The target is a YbhB/YbcL family Raf kinase inhibitor-like protein.

Target sequence: MAFNITTTAFENAKAIPKDHTCDGEDLSPRIRWDGEPKGTVSFALIMEDPDAPGGTFCHWIVYNLPPDCHELEKIIPKKKHLDNEAIQGKNDFGKIGYNGPCPPPGTEHRYFFRIFALKKKLPPEGINSLEEFYSAIDGSKLDEAEYMGKYYRNK

Starting minibinder: QAERIRRRLARLAEEFLGELSEEEFDELIRQISRRIAQFFGGRFDPGDVEVTDEEREEFFEEYPELRKLLGDEEFFQELVELFAWQ

In silico complex, binder last:
Amino acid sequence: MAFNITTTAFENAKAIPKDHTCDGEDLSPRIRWDGEPKGTVSFALIMEDPDAPGGTFCHWIVYNLPPDCHELEKIIPKKKHLDNEAIQGKNDFGKIGYNGPCPPPGTEHRYFFRIFALKKKLPPEGINSLEEFYSAIDGSKLDEAEYMGKYYRNK
Amino acid sequence: QAERIRRRLARLAEEFLGELSEEEFDELIRQISRRIAQFFGGRFDPGDVEVTDEEREEFFEEYPELRKLLGDEEFFQELVELFAWQ
Repeated sequence: MAFNITTTAFENAKAIPKDHTCDGEDLSPRIRWDGEPKGTVSFALIMEDPDAPGGTFCHWIVYNLPPDCHELEKIIPKKKHLDNEAIQGKNDFGKIGYNGPCPPPGTEHRYFFRIFALKKKLPPEGINSLEEFYSAIDGSKLDEAEYMGKYYRNK
Repeated sequence: QAERIRRRLARLAEEFLGELSEEEFDELIRQISRRIAQFFGGRFDPGDVEVTDEEREEFFEEYPELRKLLGDEEFFQELVELFAWQ
């Protein structure tokens, strides 16, 4: 089985429900992954919007997920240290944890959930941007997978 | 409007910061976008973005290096309208 990431919250390439966006409760969706290569020591997950007007915008960074962890339950608390010792970084809104889609009114953006299987754990501090994230995983990535949702805001 | 704003930023960056590579300019825009989203995100209803003089001054107190580049009142209003949403 190939490395994959899925959610039950929406179908791949379909609309993200309002509950996971700024037009609702802004809650993280349930995320699952499977099929990682042998030698995986940790997982990292990001959510990013490449369609943002200032360049790719980070909505979520989670790292040091243990190798026996294959799920983020819905409604992950907005705190740095999770119960399984995984760590959430600062997103590009400047906040710890998940902030959902909030595109300009009248526009539709694509939001990519990416999961990375890594051959080591990452430093527990200093990952507070996509740039720092990608730098930290450089040379350690065994595999990655993605799942995409879209969101259109009425106004 | 995004392209017009990008072009104006390119002209201002050249004037105040000197010639930037394409990568350096893209990073500058990313930094500006993040600072505006962090400072102004959640402050407005969509379509109702009005930045007060006090809010603008607070922004430039937090990010003084951006004042020369972004300080024009009408331009700053346009930047916030563009980047406060993500």

All structures and outcomes here are computed rather than measured, with each design judged at its predicted interface.

## Candidate 1: Four positions together

Combining Q38->F, P46->D, L82->F and F83->M sharply decreases predicted affinity. In the parent sequence, Q38 on helix 2 lies against the target's F93 and G94, loop residue P46 meets target P105, and L82 and F83 on helix 5 cover target P53. The candidate cannot be placed reliably on the target, and no single swap can be blamed.

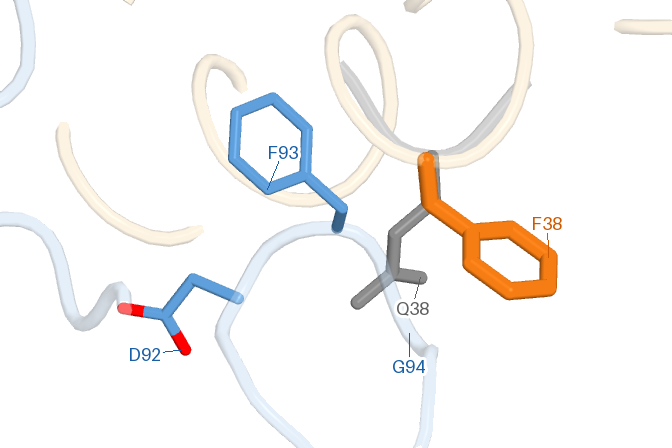
Q38->F beside target D92, F93 and G94, with the old side chain in gray, the new one in orange and the target in blue. The close-ups each come from a single predicted structure, whose polar contacts are dashed; only those that persist from model to model count as bonds in the text.

## Candidate 2: Methionine at the C-terminus

Q86->M is predicted to weaken binding. The binder's last residue, Q86, rests against target F57 and F93, while its backbone hydrogen-bonds to target H59, Y111 and C102. Methionine keeps the links to F57, Y111 and C102 but loses F93 and H59, suggesting that a flexible, greasy chain fits this partly polar site less well.

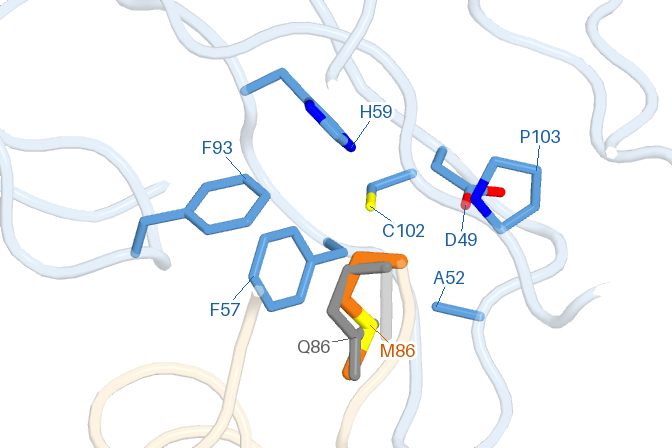
Q86->M near target F57, H59, F93 and C102.

## Candidate 3: Tyrosine at 38

With Q38->Y, the design scores below the parent sequence. An aromatic ring might seem a natural partner for the target's F93, but tyrosine simply meets F93 and G94 as glutamine does. The contacts don't explain the drop.

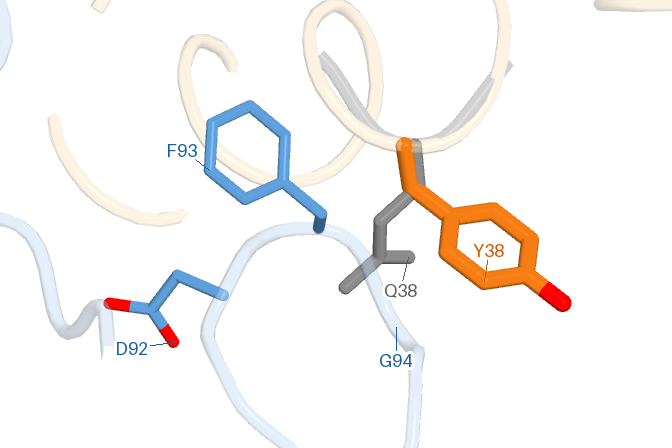
Q38->Y next to target D92, F93 and G94.

## Candidate 4: Along helix 2

Together, E27->R, R30->H, S33->Q and G41->A increase predicted affinity. Position 27 no longer holds a negative charge near the target's E131. H30 gives up arginine's salt bridge to that glutamate, instead lying against target G55 and hydrogen-bonding to the backbone of target T56. Q33 reaches farther than serine, bonding to the backbone of target G54 and G55 and leaning on target F57. A41 adds a methyl group against target F93.

Glycine-rich loops leave their backbone accessible, which plausibly suits the new polar side chains, though the credit belongs to the group. All four swaps enter the parent sequence.

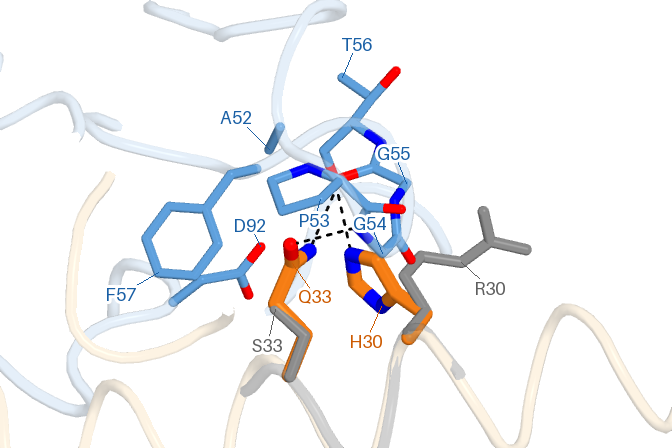
S33->Q and R30->H along target G54, G55, T56 and F57.

## Candidate 5: Helix 2 and the C-terminus

The set R34->I, A37->P, A41->V and Q86->Y is a far poorer predicted binder, with no dependable bound structure. Isoleucine cannot make R34's salt bridge to target D92. Proline, replacing the alanine that faces target F57, may disrupt helix 2, and the other swaps add bulk near target F93. Any of these could contribute.

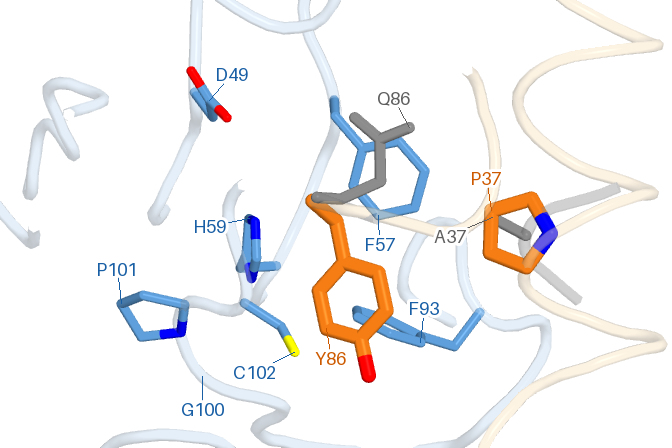
Q86->Y and A37->P with target F57, H59, F93 and C102.

## Candidate 6: Isoleucine at 86

Predicted affinity decreases with Q86->I. Isoleucine nestles against the target's F57, H59 and F93 and keeps the backbone bonds to target C102 and Y111, but the hydrogen bond to H59 disappears. Hydrophobic contact alone seems not to replace what glutamine offers.

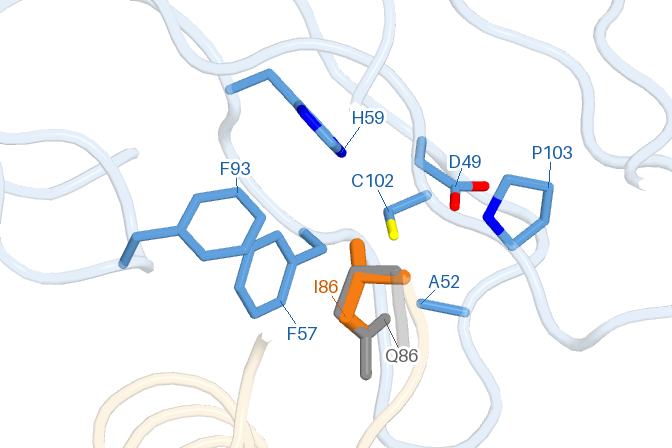
Q86->I among target F57, H59, F93 and C102.

## Candidate 7: Asparagine in the loop

G47->N is predicted to boost binding. Glycine only grazes the target's P105, whereas asparagine's amide hydrogen-bonds to target R153.

The rest of the interface adjusts too. Binder H30 gains a backbone bond with target G54, R34 bonds to the backbone of target N128, and P46 moves from target P105 to C102. Meanwhile, binder Q38 loses its bond to target D92's backbone, and W85 leaves target P104. The benefit may come from this resettling as well as the new bond. N47 joins the parent sequence.

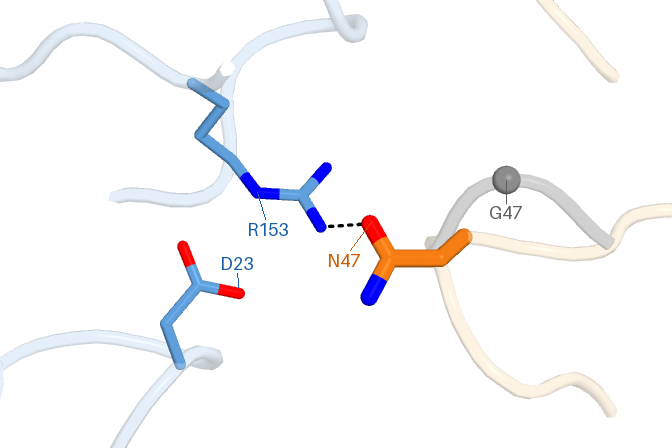
G47->N near target D23 and R153, with the old binder laid onto the new pose.

## Candidate 8: Asparagine at 86

Q86->N scores far below the parent sequence. Glutamine now touches the target's A52, P53 and F57. Asparagine, one carbon shorter, reaches only F57, although all the terminal backbone bonds survive. Binder H30, R34 and A41 also lose contacts with target T56, N128 and F93, respectively. An amide is apparently not enough without the right length.

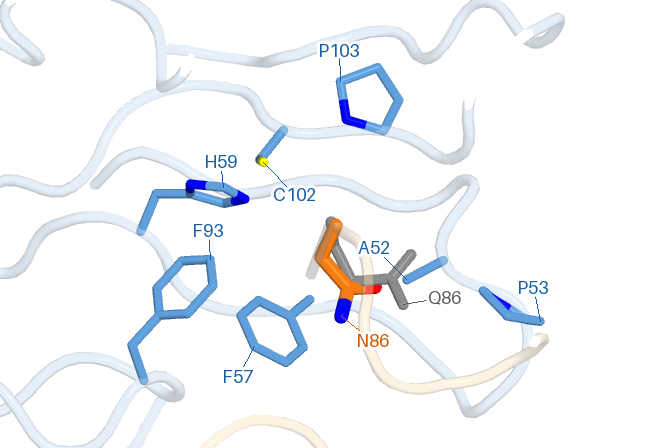
Q86->N beside target A52, P53, F57 and H59.

## Candidate 9: Valine at 41

A41->V is predicted to diminish binding. Valine still touches the target's F93, but binder H30, farther back along helix 2, loses its hold on target G54, G55 and T56. New contacts elsewhere, including binder P46 with target P105, do not compensate. The branched side chain may nudge the helix out of position.

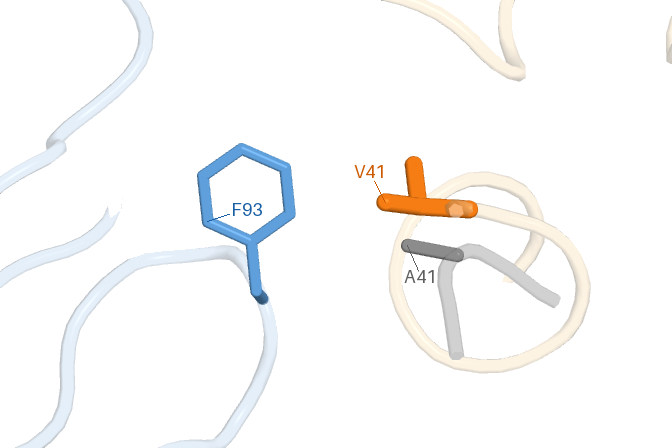
A41->V facing target F93.

## Candidate 10: Arginine at 86

Q86->R causes a steep decrease in predicted affinity. Arginine lies against the target's F57, H59 and F93, giving up A52, P53 and the hydrogen bond to H59. Binder R34 and N47 also lose their bonds to target N128 and R153. A long, charged side chain seems hard to accommodate without disturbing the wider interface.

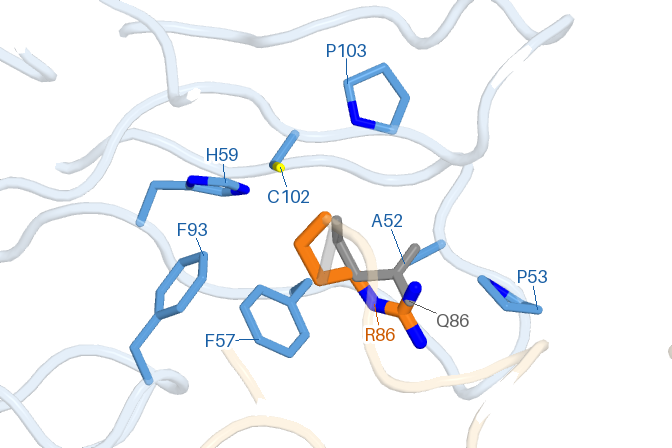
Q86->R near target A52, P53, F57, H59 and F93.

## Candidate 11: Methionine at 82

L82->M leaves predicted affinity about unchanged. Both side chains sit on helix 5 against the target's P53, and either appears able to give its ring a nonpolar partner. The parent sequence keeps leucine.

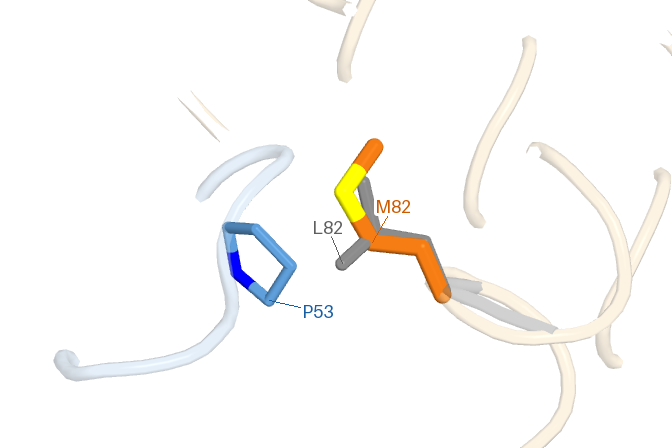
L82->M against target P53.

## Candidate 12: Helices 2 and 5

I29->N, H30->F, A37->L and F83->L together are predicted to weaken binding greatly, and the model finds no convincing placement. In the parent sequence, these residues line the target's stretch from P53 to F57. The swaps put a polar group by target G54, remove H30's hydrogen-bonding ring, add bulk at target F57 and shrink the cover over target P53. Their separate effects are unknown.

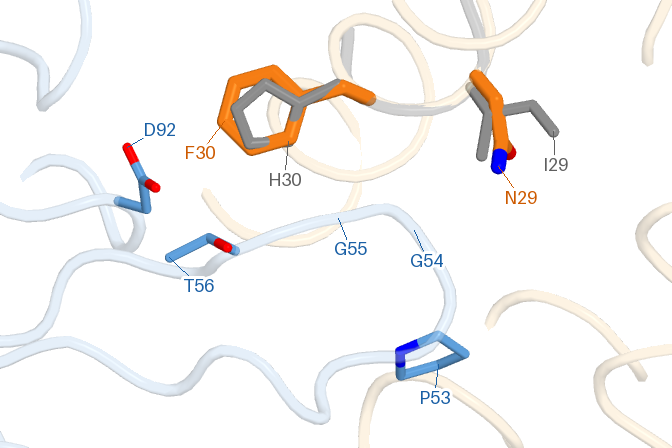
H30->F and I29->N near target P53, G54, G55 and T56, with the variant laid onto the earlier design's pose.

## Candidate 13: Helix 2 and the following loop

The combination I29->M, H30->Y, Q33->S and P46->W makes a poorer predicted binder. M29 and S33 only brush the target's G54 region, and glutamine's hydrogen bonds there are gone. Y30 trades target G55 and T56 for D92. W46 leaves target C102 for P105, N154 and K155, while neighboring binder N47 loses target R153. The new contacts apparently fail to repay the looser grip on the glycine loop.

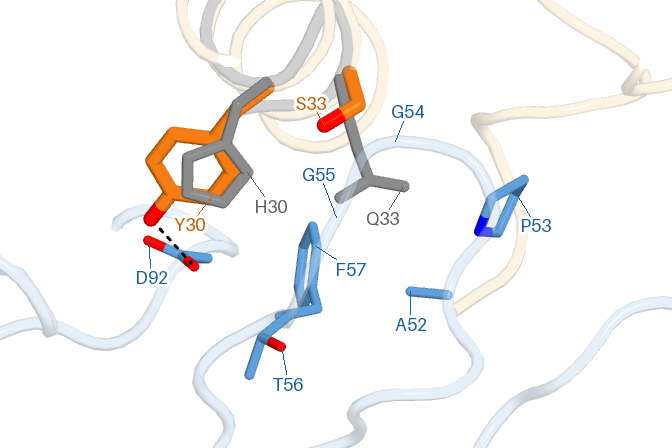
H30->Y and Q33->S by target G54, G55, T56, F57 and D92.

## Candidate 14: Phenylalanine at 84

A84->F is predicted to diminish binding sharply. This helix 5 alanine just skims the target's F93, and phenylalanine finds no lasting target partner. Binder W85 gains contact with target P103, P104 and P105, but H30, R34 and A41 lose links to target G54, N128 and F93, respectively. The ring may act indirectly, by changing how the binder's helices sit together.

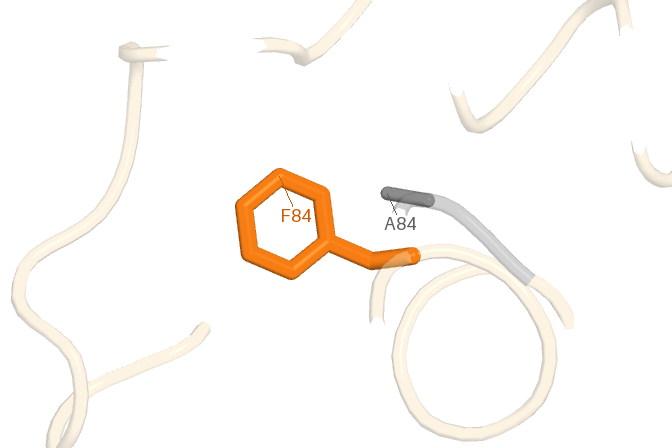
A84->F, with no target residue close enough to be drawn.

## Candidate 15: Across three helices

With A2->E, Q38->T, A41->K and A84->F, the design scores far below the parent sequence. E2 on helix 1 makes firmer contact with target P53, T38 bonds to target D92's backbone, and K41 forms a salt bridge with target D26. However, F84 again has no steady partner, and binder H30 loses target G55 and T56. Since A84->F alone causes a large predicted drop, it may be masking whatever the others do.

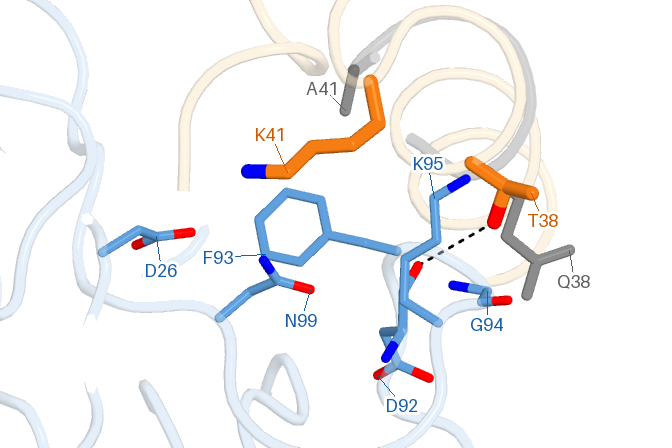
Q38->T and A41->K near target D26, D92, F93 and G94.

## Candidate 16: Helix 2, the loop and helix 5

Predicted affinity decreases heavily under Q38->I, P46->W, E81->L and F83->T. E81 is only marginally in touch with target P104, but the other swaps alter established contacts: Q38 with target F93 and G94, P46 with target C102, and F83 with target P53 and G54. Threonine offers much less nonpolar surface than phenylalanine, though without a trustworthy complex the cause stays open.

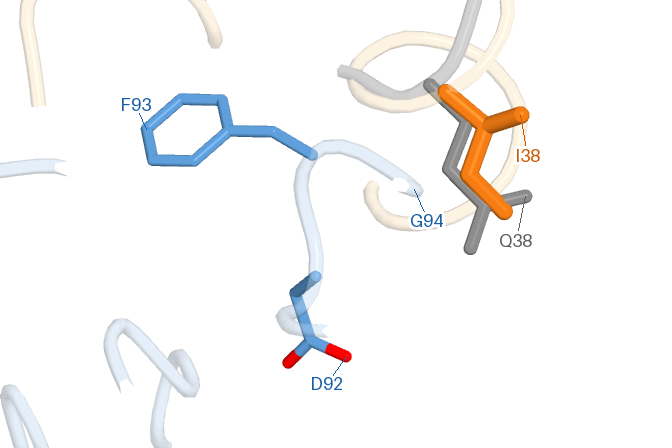
Q38->I beside target D92, F93 and G94, with the variant laid onto the earlier design's pose.

## Candidate 17: Positions 34, 47, 85 and 86

R34->K, N47->E, W85->M and Q86->T are jointly predicted to weaken binding. Lysine preserves the salt bridge to target D92 but not arginine's bond to target N128. E47 touches target K155 instead of bonding to R153, despite having a charge that could pair with arginine. M85 moves from target C102 to P104 and P105, and T86 gains target D49 while losing P53 and the H59 bond. The lost hydrogen bonds may collectively explain the decline.

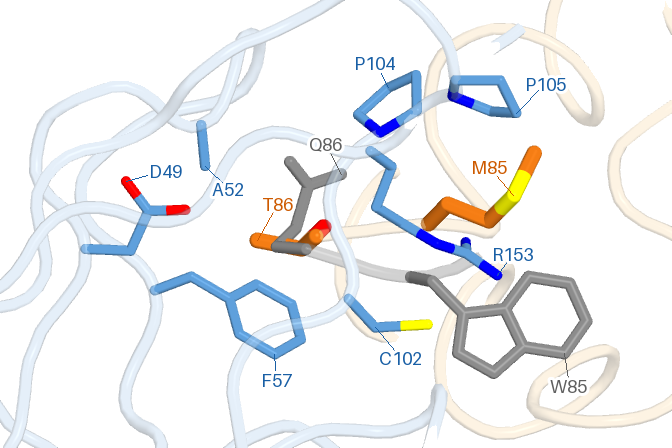
Q86->T and W85->M among target D49, A52, F57, C102, P104 and P105.

## Candidate 18: Position 41 and the C-terminal end

A41->M, F83->H, A84->G and Q86->F yield a much poorer predicted binder. M41 extends past target F93 to K95, but H83 keeps only target P53, losing G54. G84 makes no steady contact and may loosen helix 5. F86 meets the target's aromatic F57 and F93 at the expense of A52, P53 and the H59 bond. Binder Q33 also loses its bond to target G55, so the harm may be spread across the interface.

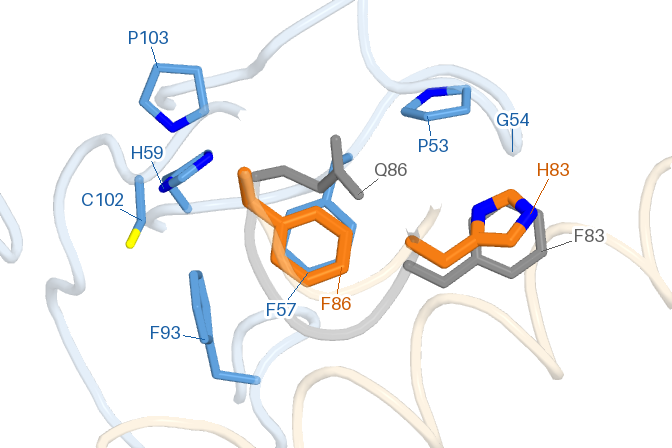
Q86->F and F83->H near target P53, G54, F57, H59 and F93.

## What the target wants

The best design is candidate 7, which carries E27->R, R30->H, S33->Q, G41->A and G47->N and scores far above the starting sequence.

Final sequence: QAERIRRRLARLAEEFLGELSEEEFDRLIHQIQRRIAQFFAGRFDPNDVEVTDEEREEFFEEYPELRKLLGDEEFFQELVELFAWQ

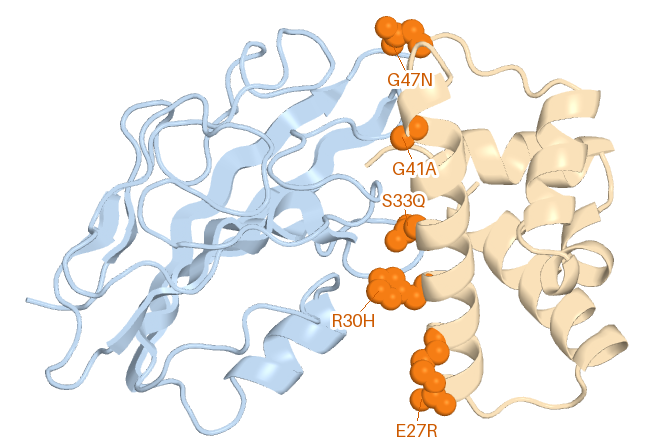
The whole final complex, with the target in pale blue, the binder in pale orange and the side chains that differ from the start as orange spheres.

Along binder helix 2, the predictions favor polar side chains that reach the target's backbone from G54 to T56. H30 and Q33 do this, though they were introduced only as part of a group. R34 pairs with target D92, while the small A37 and A41 fit against target F57 and F93. Glutamine is preferred to tyrosine at 38, and in the following loop N47 supplies a neutral hydrogen-bond partner for target R153.

Around target P53 and G54, the favored design presents nonpolar I29, L82 and F83, with methionine equally acceptable at 82. Binder P46 and W85 flank target C102. At the C-terminus, glutamine outscores every replacement tried, probably because its length and polarity suit the site while its backbone bonds to target H59, Y111 and C102.

The predictions argue against branching at 41, a large ring at 84, and shortening, charging or making greasy the side chain at 86. They also discourage adding contacts at the cost of helix 2's hold on the target's glycine loop.